# Mutating a minibinder against an ArsR/SmtB family transcription factor

The target is an ArsR/SmtB family transcription factor from Actinomycetes.

Target sequence: MHFIAGDWEQRPGVPQSLIRDRLAAIAEPGRFEMCRHLLGEPITTSELAKRMGVSEPQVSRHLKRLRQVGLVTSRREGRMIYHRLHPQLVLSLGSDVLTAIMR

Starting binder sequence: SKDFLDLSAEEQLEIAEKFLDAGLAREKNGEDLFVEIVIMLVIGATYETVKRNKMSPKAEKLLKRIRKKIGKYSKEAAEIFDELVEQAKEEQ

Here is the predicted structure of the unmutated complex.
Amino acid sequence: MHFIAGDWEQRPGVPQSLIRDRLAAIAEPGRFEMCRHLLGEPITTSELAKRMGVSEPQVSRHLKRLRQVGLVTSRREGRMIYHRLHPQLVLSLGSDVLTAIMR
Amino acid sequence: SKDFLDLSAEEQLEIAEKFLDAGLAREKNGEDLFVEIVIMLVIGATYETVKRNKMSPKAEKLLKRIRKKIGKYSKEAAEIFDELVEQAKEEQ
Repeated sequence: MHFIAGDWEQRPGVPQSLIRDRLAAIAEPGRFEMCRHLLGEPITTSELAKRMGVSEPQVSRHLKRLRQVGLVTSRREGRMIYHRLHPQLVLSLGSDVLTAIMR
Repeated sequence: SKDFLDLSAEEQLEIAEKFLDAGLAREKNGEDLFVEIVIMLVIGATYETVKRNKMSPKAEKLLKRIRKKIGKYSKEAAEIFDELVEQAKEEQ
């Protein structure tokens, strides 16, 4: 089933500033490494800090940036907060970038 | 103006492969983080292409080429590519 071109033409794309902010957020080496750990099952701040060998405040600062640009979601389950990549937004980022380059 | 996803599946995969090639060319410069970001973006773009389109024989050949290039750089990234392509086909 192919999309009808009219349906896509009626929807505004992701703003270039948001695309740039998302790229800037993941281009930082610590945040890129963090994204690799976030690809799997949802994970806590404490476990991220352990896997990455960095402090929990440092992890929290990275997660805050990733949440600000919409690439990470956080969910409370009981007494713990779990983080994960936002799957649709992460997967769409590639097509968003290619769209912006084509313009 | 046309968005990437408005193109045919073959055009989308051709553009994605050219973008991958440009990124992989930077590997010899020690820019591994940049290369990995490009691969992640290509994987995501390819997922969207496969999810929205049936893959013609030509598109399947393009997918195979992209997968092979990713795999030369990272076996783990190629495994993620395979899983996401399979997931995208199941979601059609």

All structures and binding changes described here are computational predictions, not experimental observations.

## D3→F and I37→T

Problem: What happens when the binder takes D3→F in its opening loop and I37→T in helix 2?

Solution: The mutant underperforms the starting design in silico. Originally, D3 forms a salt bridge with target R103, and I37 rests on target A27 and F32. The mutant cannot be placed reliably; losing either the charge or the nonpolar bulk could be responsible.

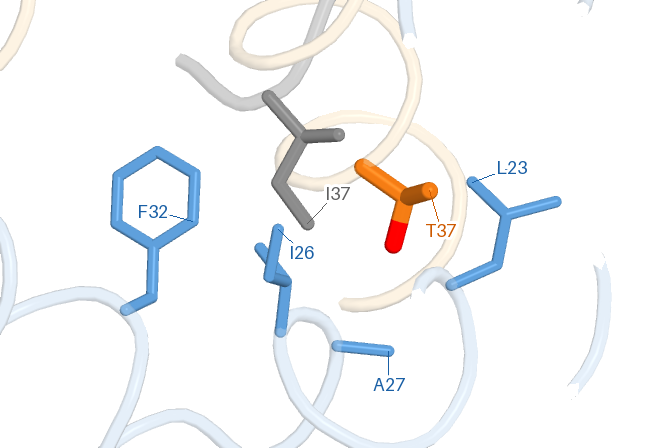
I37→T near target I26, A27 and F32, with the old side chain gray, the new orange and target residues blue. Dashes in these pictures mark polar contacts in a single prediction; the text counts only contacts that most of the models share.

## F4→R and L7→D

Problem: How does that loop respond to two charges, F4→R and L7→D?

Solution: In silico, this pair underperforms the start. Binder F4 lies against target S95, L98, T99 and M102, and L7 also meets M102. No dependable complex emerges, plausibly because charges suit this largely nonpolar patch poorly.

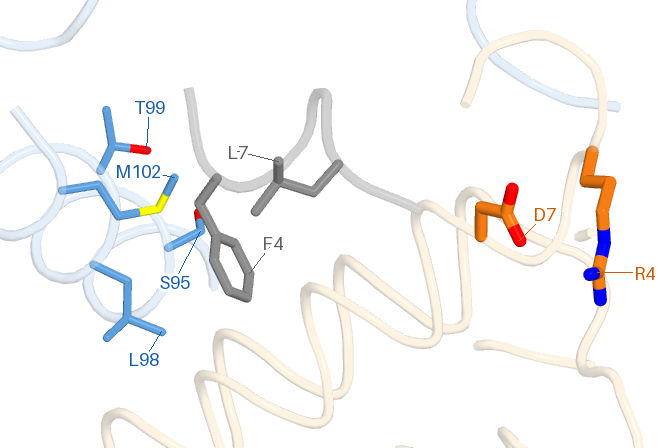
F4→R and L7→D overlaid on the earlier pose, beside target S95, L98, T99 and M102.

## M40→N and G44→V

Problem: What do M40→N and G44→V do in helix 2?

Solution: They underperform in silico, so the starting design stays. Binder M40 contacts target I26, while G44 grazes target L91. The mutant's placement is uncertain, but asparagine may sacrifice hydrophobic contact, or valine may crowd the interface.

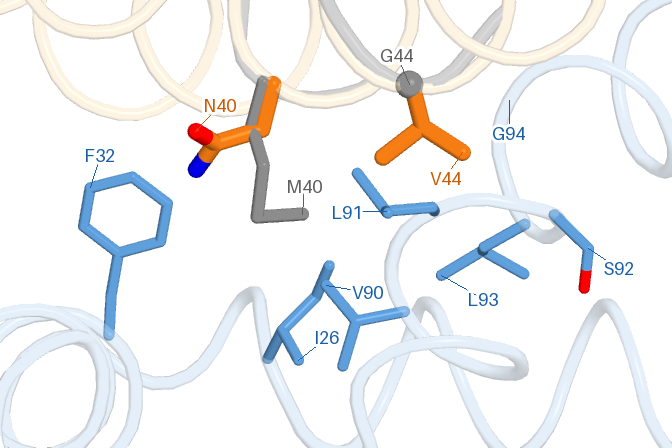
M40→N and G44→V overlaid on the earlier pose, near target I26, L91 and G94.

## Y47→F and E91→S

Problem: How does Y47→F in helix 2 fare alongside E91→S in helix 4?

Solution: This mutant outperforms the start in silico and becomes the best design so far. Binder F47 keeps tyrosine's contact with target L91 and adds target W8. Binder S91 brushes target A5, where glutamate had no lasting partner. Elsewhere, binder E48 gains a hydrogen bond to target S95, and binder K51 reaches W8. Removing the hydroxyl may suit this hydrophobic corner, though neither mutation is tested alone.

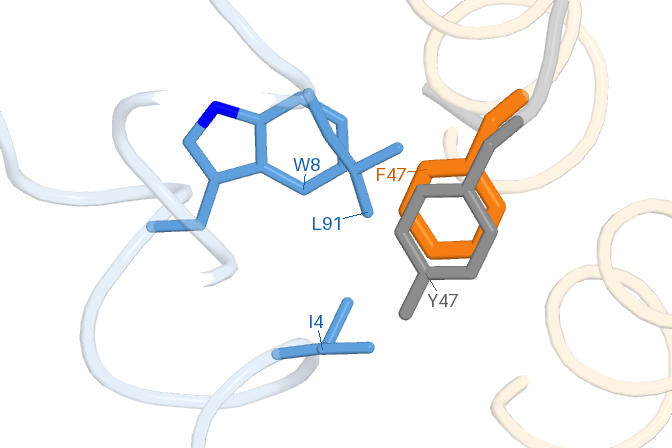
Y47→F beside target I4, W8 and L91.

## L33→Q

Problem: Does making a helix 2 leucine polar, through L33→Q, matter?

Solution: The mutant roughly matches the best design so far in silico and is not kept. Glutamine preserves leucine's contacts with target P29 and F32 and adds a hydrogen bond to the backbone of target A27. That bond may just offset the cost of burying an amide.

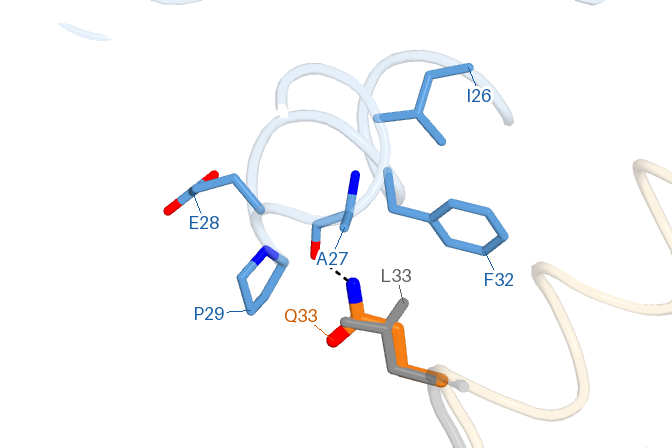
L33→Q beside target A27, P29 and F32.

## F19→L and Q87→E

Problem: What follows from F19→L in helix 1 and Q87→E in helix 4?

Solution: Together they greatly underperform the best design so far in silico. Binder F19 covers target L98 and I101, whereas Q87 only skims target M1. With no trustworthy mutant complex, loss of the large ring is a plausible cause, but the new charge cannot be excluded.

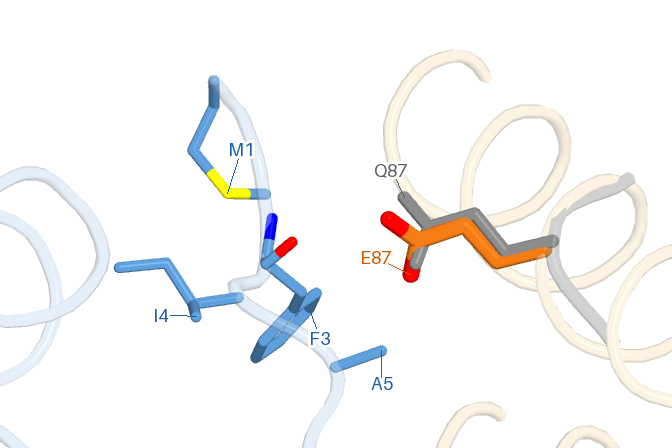
Q87→E near target M1, F3, I4 and A5.

## I15→M and E83→D

Problem: Where do two conservative mutations, I15→M in helix 1 and E83→D in helix 4, lead?

Solution: The pair outperforms the best design so far in silico and is carried forward. Binder I15 only grazes target L98 and M102, but methionine settles against M102, perhaps through its longer, flexible reach. D83 meets target M1, where glutamate had no stable contact. Binder F47 also gains target A5, and Q87 hydrogen-bonds to that residue's backbone. Either mutation could account for the gain.

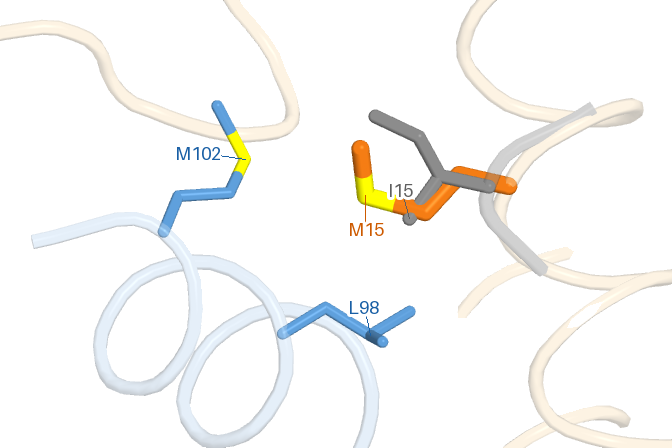
I15→M beside target L98 and M102.

## L5→Q and M15→I

Problem: What if the loop mutation L5→Q accompanies the reversal M15→I?

Solution: In silico, the mutant underperforms the best design so far by a wide margin. Binder L5 rests on target S95 and M15 on target M102, and both contacts fade to light touches. Binder I80 also loses target M1. Looser packing at both mutated sites may contribute.

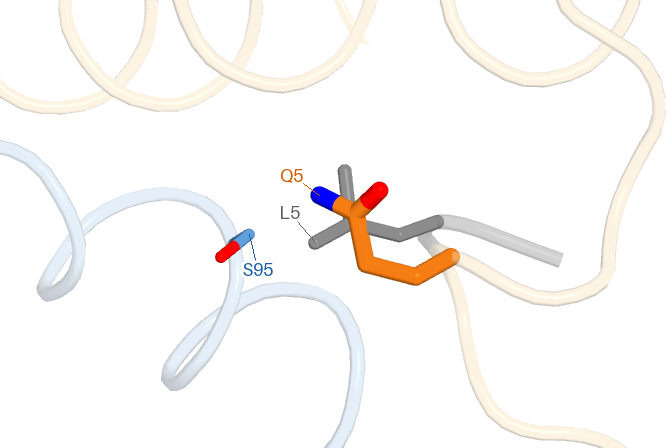
L5→Q beside target S95.

## L33→M and I80→Y

Problem: How does the binder take L33→M in helix 2 with I80→Y in helix 4?

Solution: It markedly underperforms the best design so far in silico. M33 retains leucine's contacts with target A27, P29 and F32. Position 80 trades target M1 for glancing contacts with target L39 and L91. Binder D83 and L84 also lose M1, and F47 loses target A5. Bulky tyrosine may disturb helix 4, although its effect is not isolated.

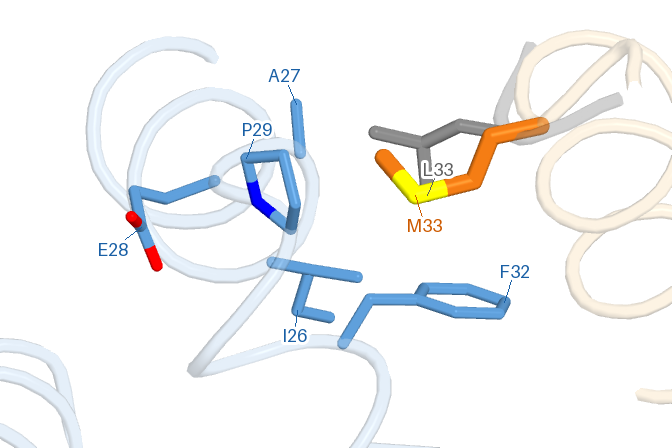
L33→M beside target A27, P29 and F32.

## I37→V

Problem: What does trimming one carbon from helix 2, with I37→V, do?

Solution: Valine underperforms in silico, leaving the best design so far in place. Like isoleucine, it contacts target A27 and F32, while binder D83 and L84 lose target M1. The contacts offer no clear cause, but the smaller side chain may fill its site less snugly.

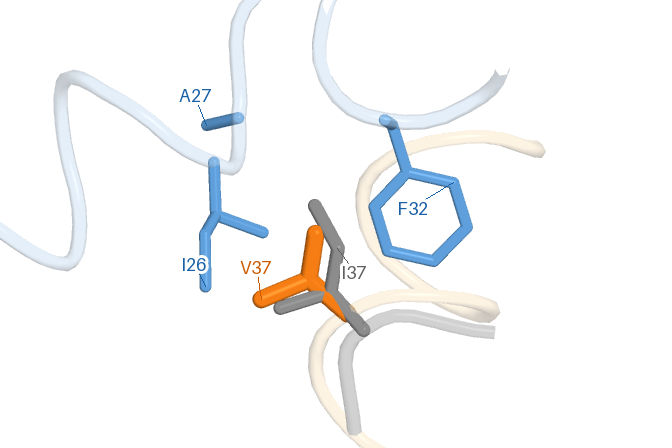
I37→V beside target I26, A27 and F32.

## R52→G

Problem: What comes of removing a helix 2 side chain altogether, with R52→G?

Solution: The mutant greatly outperforms the best design so far in silico and replaces it. Neither arginine nor glycine consistently touches the target, and binder I80, D83 and L84 all lose target M1. The contacts do not explain the gain, though they suggest that packing against M1 is dispensable.

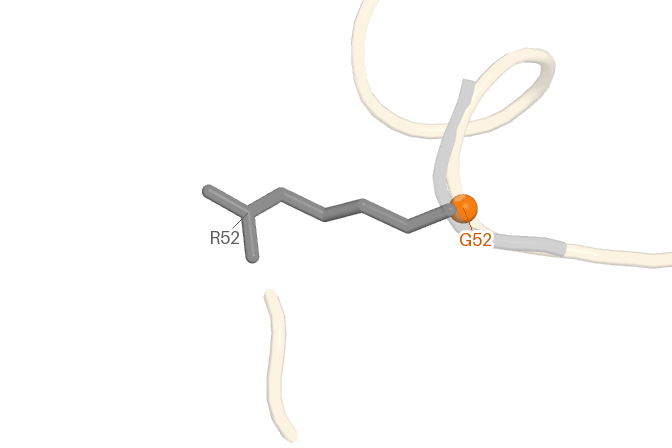
R52→G, with no target residue near enough to draw.

## F19→I and E36→A

Problem: What is the effect of F19→I in helix 1 plus E36→A in helix 2?

Solution: This combination heavily underperforms the best design so far in silico and yields no reliable arrangement. Binder F19 lies on target L98 and I101, while E36 contacts target F32 and pairs with target R36. Alanine cannot form that salt bridge, and isoleucine, like leucine earlier, may be too small to replace the ring.

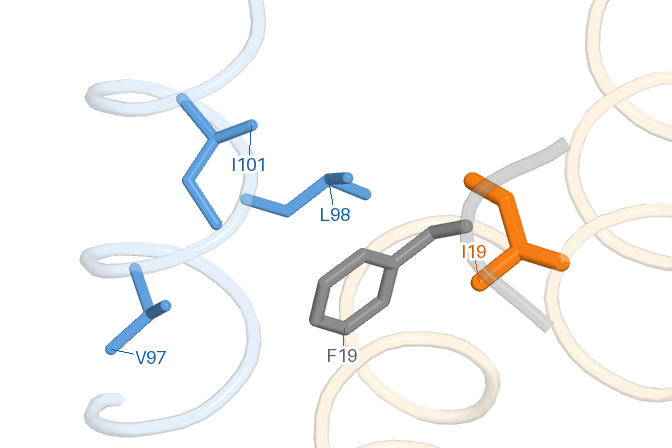
F19→I near target V97, L98 and I101.

## K2→R and D3→E

Problem: The loop mutations K2→R and D3→E preserve both charges, so how do they compare?

Solution: They underperform the best design so far in silico, and substantially. Binder K2 merely brushes target M102, while D3 contacts target T99 and bridges to R103. The mutant's position is unresolved, but side-chain length and shape may matter here as well as charge.

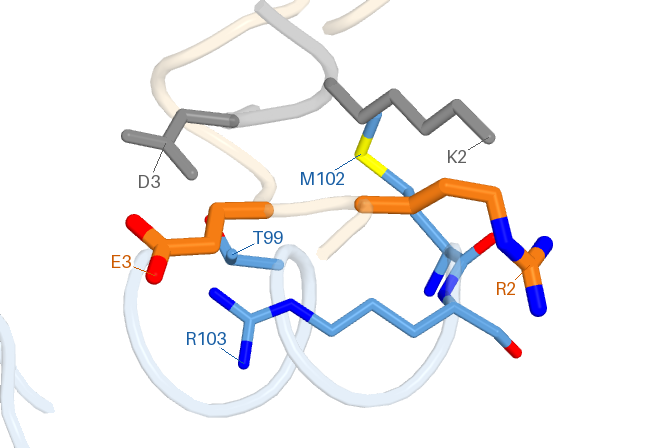
K2→R and D3→E overlaid on the earlier pose, near target T99, M102 and R103.

## L5→Y and A45→L

Problem: What does extra bulk bring, with L5→Y in the loop and A45→L in helix 2?

Solution: Against the best design so far, the mutant sharply underperforms in silico. Binder L5 meets target S95, and A45 nestles against target G94. Alanine facing glycine lets helices approach closely, so leucine may force them apart. Without a credible mutant complex, tyrosine remains a suspect too.

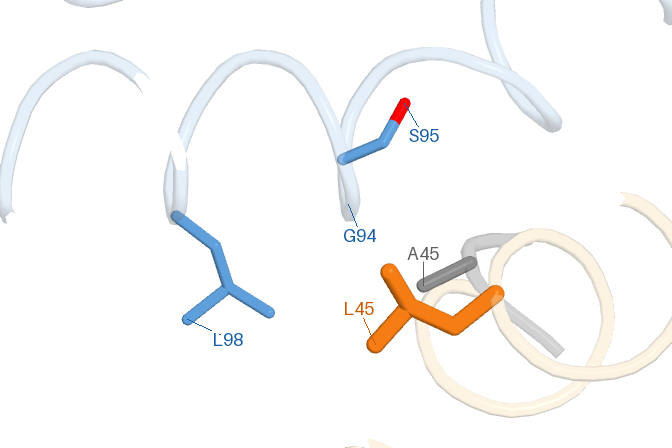
A45→L near target G94, S95 and L98.

## E48→N and Q87→F

Problem: How do E48→N in helix 2 and Q87→F in helix 4 perform?

Solution: In silico, they strongly underperform the best design so far. N48 keeps the hydrogen bond to target S95 and adds one to the backbone of target L91, but gives up glutamate's packing against target W8 and S92. F87 contacts target I4 but cannot make glutamine's hydrogen bonds to the backbone of target F3 and A5. Either loss may outweigh the new contacts.

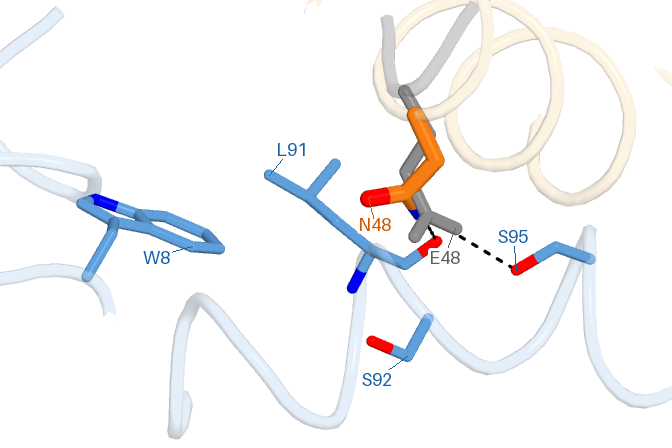
E48→N beside target W8, L91, S92 and S95.

## L41→Y and I80→A

Problem: What results when L41→Y enlarges a helix 2 residue and I80→A shrinks one in helix 4?

Solution: The mutant underperforms the best design so far by a large margin in silico, with no convincing fit to the target. Binder L41 sits among target L23, L93, G94 and V97, whereas I80 hardly reaches target L39. Tyrosine may be too large and polar for that pocket, though alanine could also weaken the binder's fold.

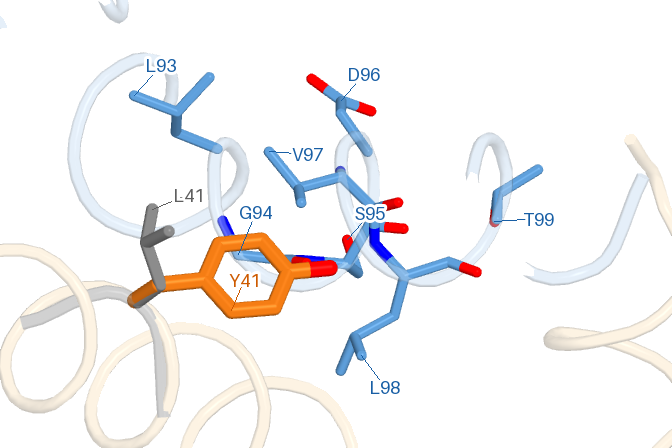
L41→Y overlaid on the earlier pose, near target L93, G94 and V97.

## The resulting design

The overall best design carries I15→M, Y47→F, R52→G, E83→D and E91→S, and far outperforms the start in silico.

Final sequence: SKDFLDLSAEEQLEMAEKFLDAGLAREKNGEDLFVEIVIMLVIGATFETVKGNKMSPKAEKLLKRIRKKIGKYSKEAAEIFDDLVEQAKESQ

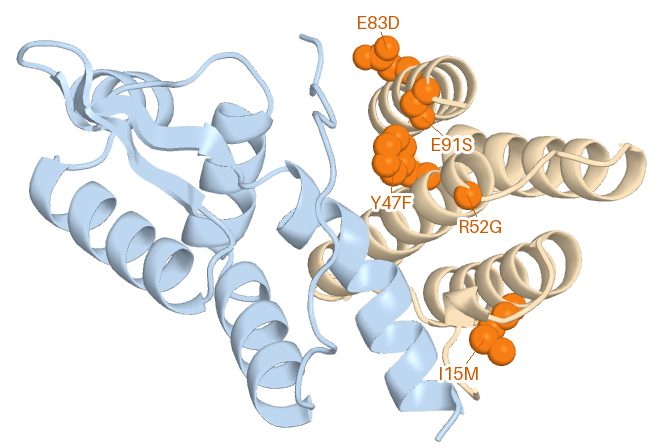
The final complex, with the target pale blue, the binder pale orange and side chains that differ from the start as orange spheres.

## What this target wants

The predictions favor a closely fitted hydrophobic face on binder helix 2: isoleucine at 37 against target I26, A27 and F32, methionine at 40 against I26, leucine at 41 in the nonpolar pocket, and small alanine at 45 opposite target G94. Binder F4, L7, M15 and F19 cover the target's L98, I101 and M102 patch, while binder F47 covers target A5, W8 and L91.

Around this core, the favored polar partners are binder D3 and E36 for target R103 and R36, binder E48 for target S95, and binder Q87 for the target backbone at F3 and A5. Position 33 accepts leucine or glutamine, and glycine is favored over arginine at 52 for reasons that remain unclear.

The predictions argue against putting charges on the hydrophobic patch, shrinking well-packed side chains, enlarging tightly enclosed ones, and disturbing the salt bridges or backbone hydrogen bonds. Only positions 33, 37 and 52 are tested singly, so the other preferences are inferences from paired mutations and modelled contacts.